# Antibody Fv mutations against a Kocuria rhizophila DUF2190 family protein

Target sequence: MAYQSNPVFEYFNDSDRLTCLAGEDLVGKTFVKLAPSTNPQVPAVVPCAAGDRPFGVAQCDKKKGEKVTVYRRGVVSVTASAALTAGKIATAGANGKAAASTDNTGYGFVLADTANGDDAAVALAL

Starting Fv, numbered sequentially along each chain: VH: EVQLQESGPSLVKPSQTLSLTCSVTGDSVTSKRSSWIRKFPGNKLEYMGYISKSGNIFYHPSLKSRISITRDTSKNQYYLQLNSVTTEDTATYYCARDMNEYWGQGTSVTVSS VL: DIVLTQSPATLSVTPGDSVSLSCRASQSIADALHWYQQKSHESPRLLIKYASKSLSGIPSRFSGSGSGTDFTLSINSVETEDFGMYFCQQAFTEGETFGGGTKLEIK

Backbone model:
């Protein structure tokens, strides 16, 4: 087993999270969406594609079939797929990375200027 | 003051794995983004991918199934591994850091039988 | 992917001429466009970042302009040391696509 972590950083003490089942391999610090599940106490999640509506942010790297912590609220790190400006709203981009909203709709505020590929501080508003 | 130096083989046979090392001096390997870029014959540059300060990974889609970028903080190095090479992977390989502000000297790699 | 188209492919000039090199993006990249010079047998050198910001140690004859999809690198009074390849690169997305380059050569 290769060690893979890529954990979310929590910027404040105000996050909420759920335990989910990884329906596919997950990359930490990326948006995930709900997948089909017959057990409402263990929702299944998969990576977002660009434009998908996220359920939350994966806490760390996980393999399909593993349990994963998913952030639903709080200010957490999300990998930026593009340059982001403080005050802009994040949406799910390619591979579940944070992209800038073009229409002021989305899933959380970006709190600090972020270069593409770096961790954005996203105040989740799911 | 930041210096980057590529090292590795100059000749690799088709179907083998190309492994390159970038040695970083004057800065920590985790303090900035660490990238690999290659230049093909004919002066074409291709951004291969990066590992970010916090460990975020990006790989060019055309390489995604074959490429790995890793780092070792104790040696202050980062690495490129490119599997199943063909003659089309013949290029000069560069390590670059800090959104490509710092570049190594480049290492020429030929893929040939 | 974002495609960057550089024109012209080759620009033949006499030292002392002033020139402009074009880079056109297939979609808006705001100001996230970088310019590089690469001379024979050297590594690329970053000249301009974010369309118009010069780096320390870069001669003032180099300047950049543009935003959105159309970008220009200008060289006032080309010197013999300026001949070589010039590349643009987008840094708007993590793909960081390079243009095909413009060769600046002596007429």
């Amino acid at each position: 087993m290769a060690y893979q972590s890529n954990p979310v950083f929590e910027y404040f003490n105000d996050s909420d999270r759920l335990t989910c089942l990884a329906g596919e391999d997950l990359v930490g610090k990326t948006f995930v969406k709900l997948a089909p599940s017959t057990n409402p106490q263990v929702p299944a999640v998969v990576p977002c594609a660009a434009g998908d509506r996220p359920f939350g942010v994966a806490q760390c790297d996980k393999k399909k079939g593993e349990k994963v912590t998913v952030y639903r609220r709080g200010v957490v790190s999300v990998t930026a797929s593009a340059a982001l400006t403080a005050g802009k709203i994040a949406t799910a981009g390619a591979n579940g990375k944070a992209a800038a909203s073009t229409d002021n709709t989305g899933y959380g505020f970006v709190l600090a200027d972020t270069a593409n590929g770096d961790d954005a501080a996203v105040a989740l508003a799911l | 003051e930041v210096q980057l130096q590529e090292s590795g083989p100059s000749l690799v046979k088709p179907s083998q794995t190309l492994s390159l090392t970038c040695s970083v001096t004057g800065d920590s390997v985790t303090s900035k983004r660490s990238s690999w870029i290659r230049k093909f014959p004919g002066n074409k540059l291709e951004y291969m991918g990066y590992i970010s300060k916090s460990g975020n990974i990006f790989y060019h889609p055309s390489l995604k199934s074959r490429i790995s970028i890793t780092r070792d903080t104790s040696k202050n190095q980062y690495y490129l591994q490119l599997n199943s090479v063909t003659t089309e992977d013949t290029a000069t390989y560069y390590c670059a850091r800090d959104m490509n502000e710092y570049w190594g000297q480049g290492t020429s790699v030929t893929v040939s039988s | 992917d974002i495609v960057l188209t550089q024109s012209p492919a080759t620009l033949s000039v006499t030292p002392g001429d002033s020139v402009s090199l074009s880079c056109r993006a297939s979609q808006s990249i705001a100001d996230a466009l970088h310019w590089y010079q690469q001379k024979s047998h050297e590594s690329p050198r970053l000249l301009i970042k974010y369309a118009s910001k010069s780096l320390s140690g870069i001669p003032s004859r180099f300047s950049g302009s543009g935003s959105g999809t159309d970008f220009t690198l200008s060289i006032n009074s080309v010197e013999t040391e300026d001949f070589g390849m010039y590349f643009c690169q987008q840094a708007f997305t993590e793909g960081e696509t390079f243009g095909g380059g413009t060769k600046l050569e002596i007429k």

All structures and binding outcomes here were predicted by computation, not measured.

## Round 1: light F92W and E96Y

The light chain's CDR-L3 changed from F to W at position 92 and E to Y at 96. F92 had shared a backbone hydrogen bond with target A83, while E96 grazed target N116.

Predicted affinity was essentially flat, so the starting design remained the running best. Both new residues hydrogen-bonded to target N116, but the A83 bond and some heavy-chain contacts disappeared, suggesting an even trade.

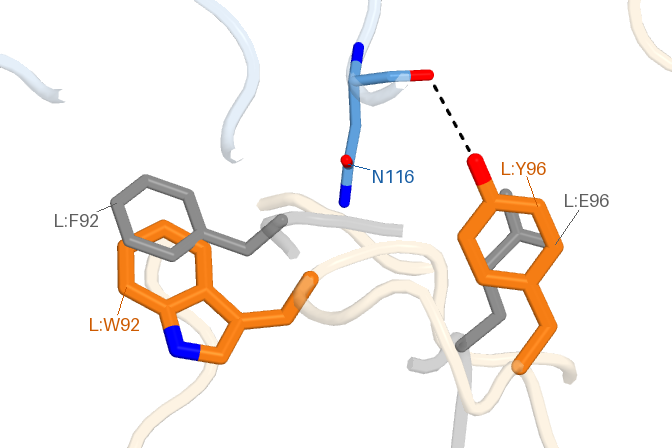
Light F92W and E96Y beside target N116, with old side chains gray, new ones orange and target residues blue. Each close-up shows one of several predicted models, with close polar atoms joined by dashes; the text follows the consensus of the predictions, so the two can differ.

## Round 2: light A32L

A became L at light position 32, in CDR-L1, where it had made no consistent target contact.

Carrying this mutation, the Fv was predicted to bind far more strongly, and it became the running best. L32 packed against target A83 and the pose shifted. Heavy Y50 and S52 gained contacts around target N116 and G117, while heavy R33 and N56 lost some. The larger hydrophobic side chain probably helped by reseating the interface.

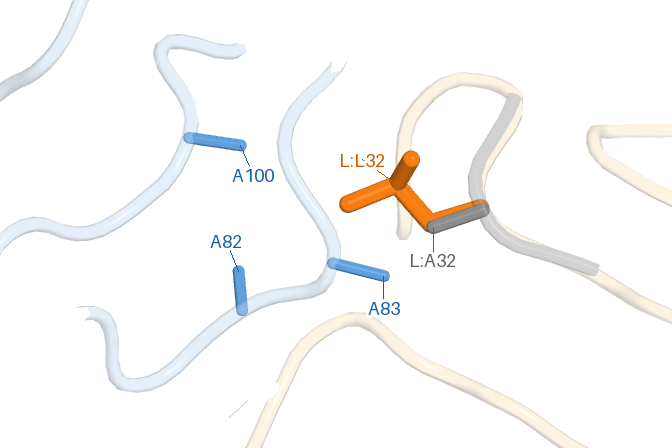
Light A32L near target A82, A83 and A100, with the old binder overlaid on the new pose.

## Round 3: heavy Y50L and light A30K

Y became L at heavy position 50, in CDR-H2, and A became K at light 30. Y50 had rested against target N116 and G117, hydrogen-bonding to the latter's backbone. A30 had brushed target S101 and T102.

Predicted binding fell far below the running best. K30 bonded to the target S101 backbone, but L50 scarcely reached the target, and contacts with target D118 and K88 vanished. Losing tyrosine's ring and hydroxyl was a plausible cause, though neither mutation was tested alone.

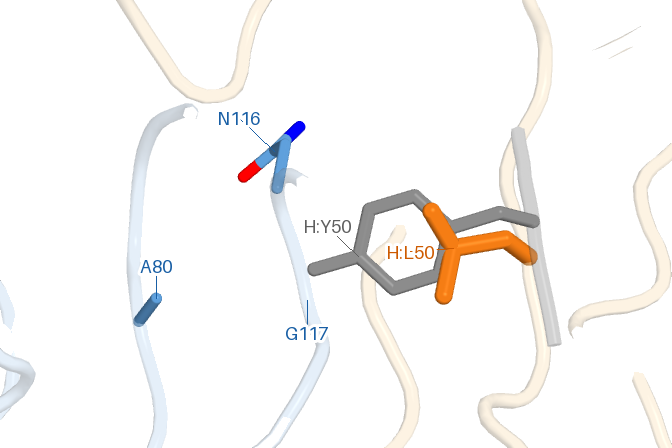
Heavy Y50L near target A80, N116 and G117.

## Round 4: light T93N

T became N at light position 93, whose backbone had hydrogen-bonded to target N116.

Modelled target engagement was comparable, and the running best stood. N93 kept the bond, as expected of a main-chain contact. Light L32 lost its packing on target A83 at no evident cost.

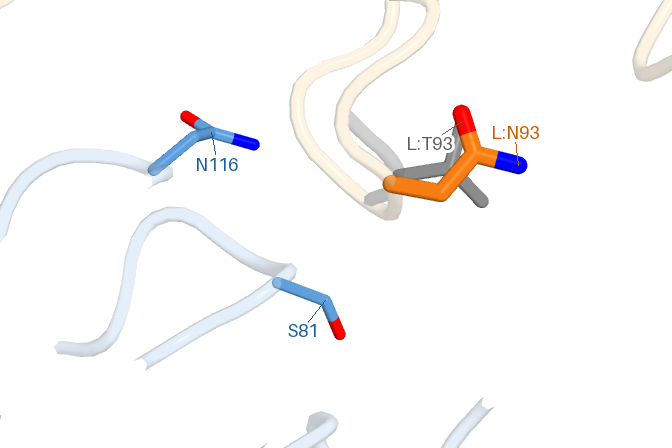
Light T93N near target S81 and N116.

## Round 5: heavy E101L and light A91S

E became L at heavy position 101, in CDR-H3, and A became S at light 91. E101 had no stable target contact, while the A91 backbone had bonded to target A83 and N116.

Predicted binding went up, making this the running best. L101 also lacked stable contact, and S91 kept only the A83 bond. However, heavy R33 and light E96 gained hydrogen bonds to target N116, and heavy M99 packed against target A83. Heavy S54 and N56 lost bonds to target D119, and S54 also to K29. The benefit looked indirect and could not be assigned to either mutation.

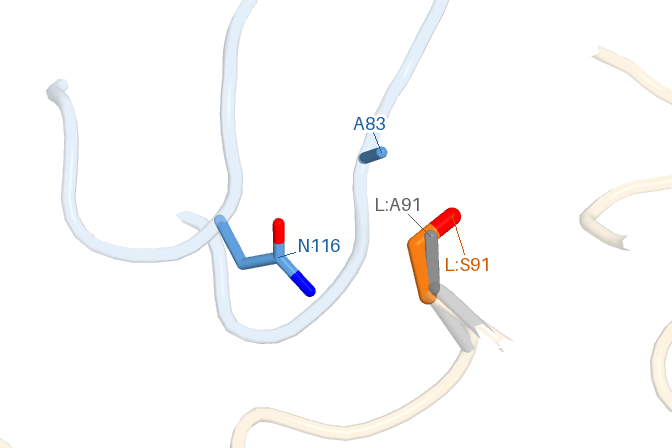
Light A91S near target A83 and N116.

## Round 6: heavy M99Q

M became Q at heavy position 99, in CDR-H3, where it had nestled against target A83 and A115.

Predicted affinity dropped sharply, and no reliable pose emerged. Glutamine is similar in length to methionine, but its polar amide probably suited the two alanine methyl groups poorly.

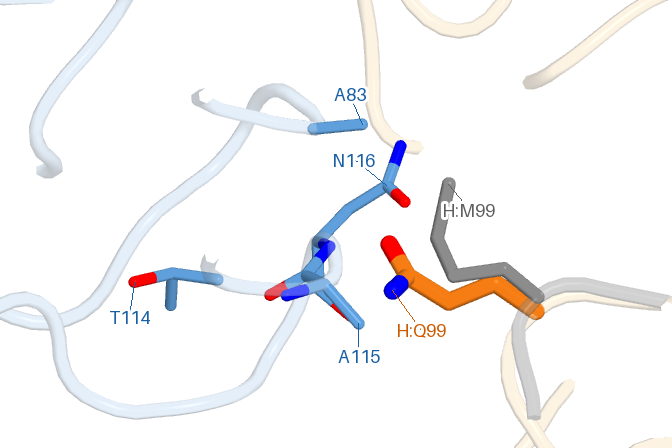
Heavy M99Q overlaid on the earlier pose, near target A83, T114, A115 and N116.

## Round 7: heavy M99Q and light D31E

M to Q at heavy position 99 was paired with D to E at light 31. M99 had contacted target A83 and A115, and D31 had formed a salt bridge with target K88.

With both, the Fv was expected to bind much more weakly than the running best. E31 preserved the bridge, while Q99 packed only against target A115. As in round 6, losing methionine was the likely problem.

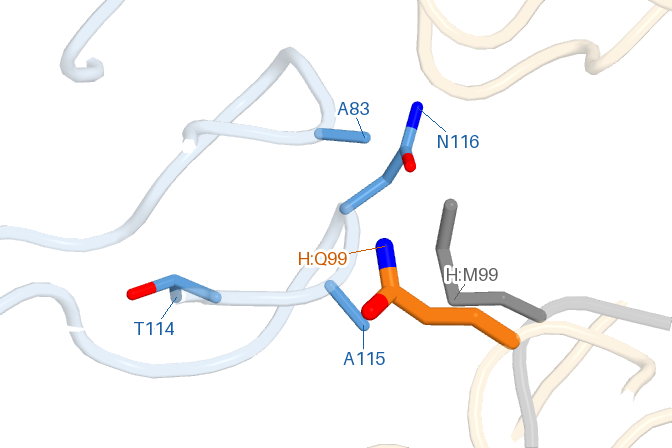
Heavy M99Q near target A83, T114, A115 and N116.

## Round 8: heavy Y50F and K53F

In heavy CDR-H2, Y became F at position 50 and K became F at 53. Y50 had engaged target N116 and G117, while K53 had lain against target D118 and bonded to it through its backbone.

Predicted binding was far below the running best, with no dependable pose. The pair removed a hydrogen-bonding hydroxyl and a positive charge beside an acidic residue, and either loss could have mattered.

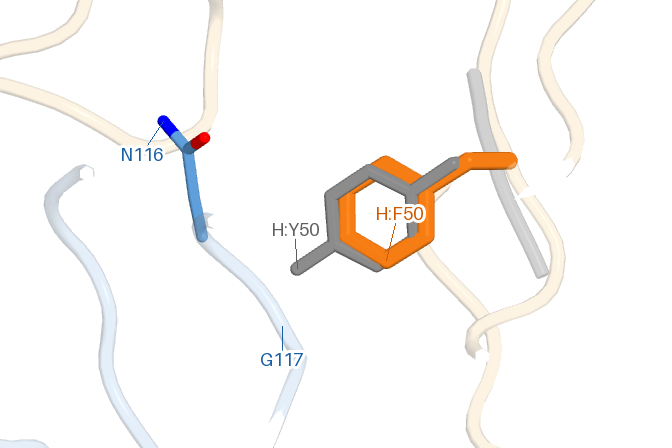
Heavy Y50F overlaid on the earlier pose, near target N116 and G117.

## Round 9: light L32I and S91Q

L became I at light position 32, and S became Q at light 91. L32 by then only skimmed target A82, A83 and A100, while S91 shared a backbone bond with A83.

The computed effect on engagement was negligible, leaving the running best unchanged. Both new residues packed against target A83, I32 also reached target K88, and Q91 kept the backbone bond. Two lost hydrogen bonds to target N116 may have offset the extra packing.

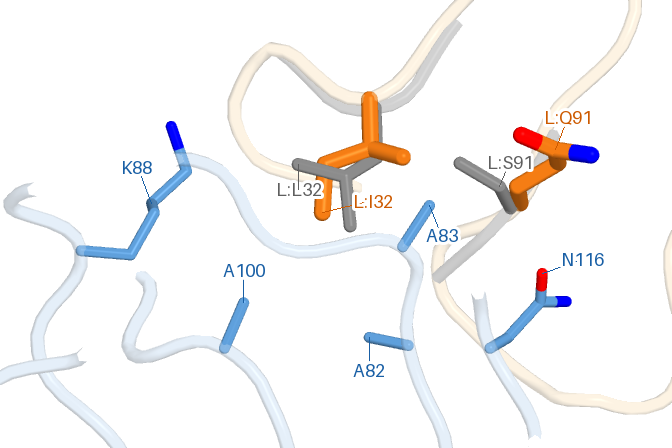
Light S91Q and L32I near target A82, A83, K88, A100 and N116.

## Round 10: heavy R33S and light L32W

R became S at heavy position 33, in CDR-H1, and L became W at light 32. R33 had packed against target N116 and bonded to its side chain and backbone. L32 had lightly touched target A82, A83 and A100.

Predicted binding went down steeply, and the model found no convincing pose. Serine may have been too short to reach target N116, or tryptophan too bulky for its site.

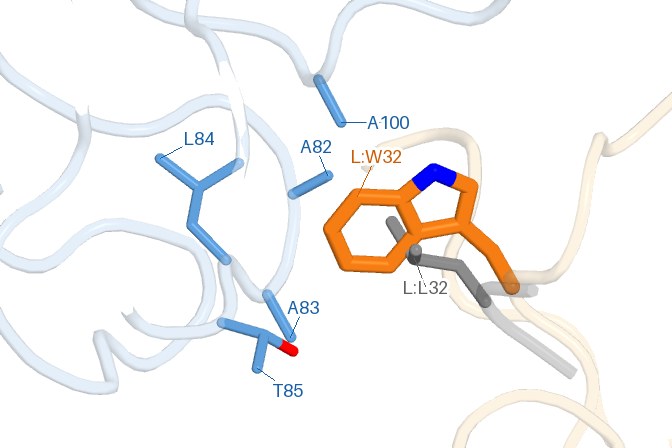
Light L32W near target A82, A83, L84, T85 and A100.

## Round 11: light D31E

D became E at light position 31, the salt-bridge partner of target K88.

Predicted affinity held level, and the running best was retained. E31 kept the bridge, suggesting that the flexible lysine accommodated either acid. This further implicated heavy M99Q in round 7.

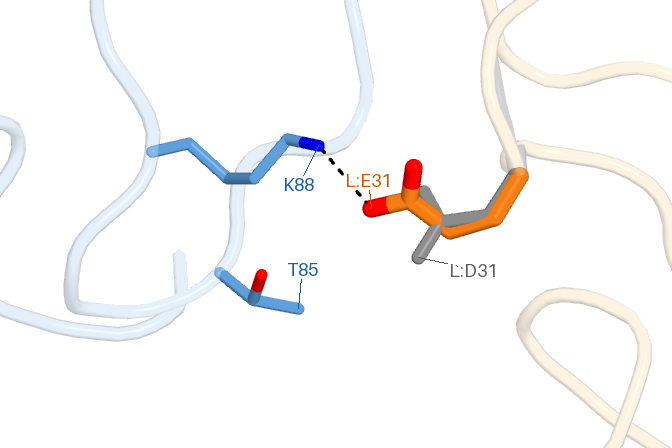
Light D31E near target T85 and K88.

## Round 12: light A30V and S54L

A became V at light position 30, and S became L at light 54, in CDR-L2. A30 had grazed target S101 and T102, while S54 had no lasting contact.

Carrying these mutations, the Fv was modelled as a far weaker binder than the running best. Neither new residue consistently touched the target, and heavy S54 and N56 regained bonds to target D119. The contacts did not explain the decline.

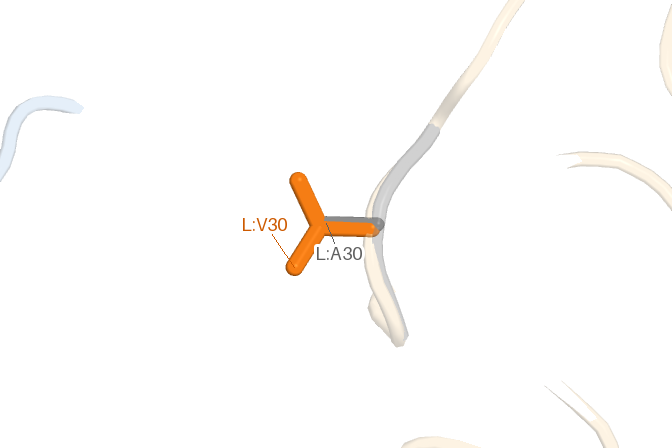
Light A30V, with the old binder overlaid on the new pose and no target residue close enough to draw.

## Round 13: heavy S54D and light S28N

S became D at heavy position 54, and S became N at light 28. The former had been marginally in contact with target K29 and D119, the latter with target T102.

Predicted binding was level with the running best, which stayed. D54 packed against target D119 and bonded to its backbone, and N28 packed against target T102. Repulsion between D54 and target D118 and D119, plus a lost heavy R33 bond to target N116, may have cancelled those gains.

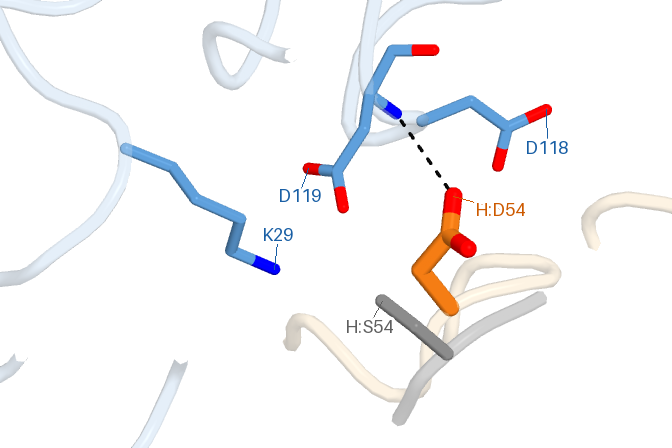
Heavy S54D near target K29, D118 and D119.

## Round 14: light F92I

F became I at light position 92, where the ring had rested on target A100 and T102.

Modelled engagement was greatly reduced relative to the running best. I92 only brushed target S81, A82 and T102. Since tryptophan had been tolerated in round 1, albeit in a pair and an earlier design, the site seemed to need a broad aromatic surface.

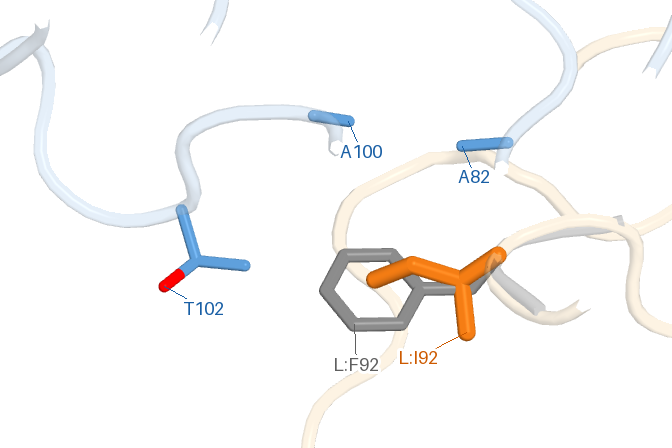
Light F92I near target A82, A100 and T102.

## Round 15: light F92E and E96Y

F became E at light position 92, and E became Y at light 96. F92 had covered target A100 and T102, while E96 had hydrogen-bonded to target N116.

Predicted binding went down heavily, with no trustworthy pose. Replacing the ring with a charge was the likelier cause, given rounds 1 and 14, though Y96 could have contributed.

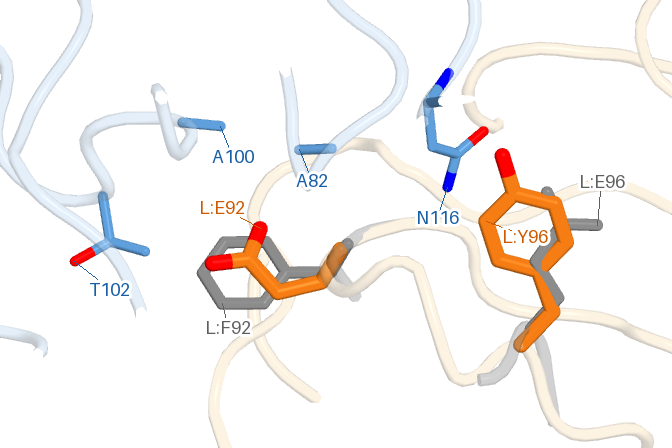
Light F92E and E96Y overlaid on the earlier pose, near target A82, A100, T102 and N116.

## The final design and the target's preferences

The best design came from round 5 and carried light A32L, light A91S and heavy E101L. It had a confidently modelled interface and was predicted to bind far better than the start.

Final sequence: VH: EVQLQESGPSLVKPSQTLSLTCSVTGDSVTSKRSSWIRKFPGNKLEYMGYISKSGNIFYHPSLKSRISITRDTSKNQYYLQLNSVTTEDTATYYCARDMNLYWGQGTSVTVSS VL: DIVLTQSPATLSVTPGDSVSLSCRASQSIADLLHWYQQKSHESPRLLIKYASKSLSGIPSRFSGSGSGTDFTLSINSVETEDFGMYFCQQSFTEGETFGGGTKLEIK

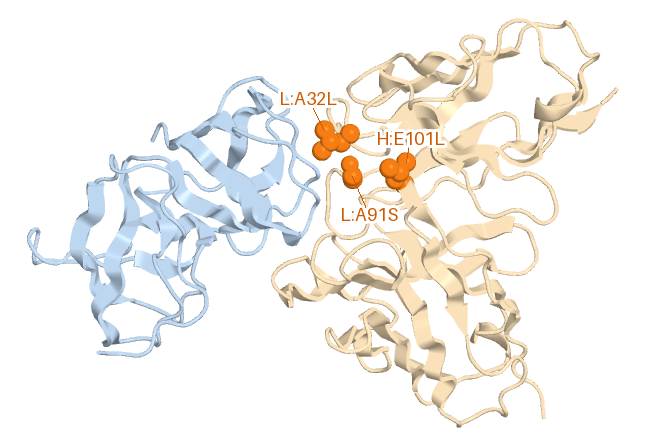
The final complex, with the target pale blue, the binder pale orange and side chains differing from the start as orange spheres.

The predictions favored hydrophobic contact around target A83, with methionine at heavy 99 and a medium-sized aliphatic residue at light 32. They also favored an aromatic at light 92, over target A100 and T102, and either acid at light 31, opposite target K88.

Target N116 through D118 formed the polar center, held by heavy R33, Y50, S52, K53 and N56 and light T93 and E96. Keeping the long arginine at heavy 33 and the tyrosine at heavy 50 looked safest, although both were replaced only in paired mutations. Light E94, never varied, bridged to target K97. Light 91 and 93 bonded through their backbones and appeared more tolerant.

The clearest changes to avoid were a polar amide at heavy 99 and loss of the ring at light 92. Bulk at light 30 or tryptophan at light 32 also warranted caution, on evidence from pairs alone.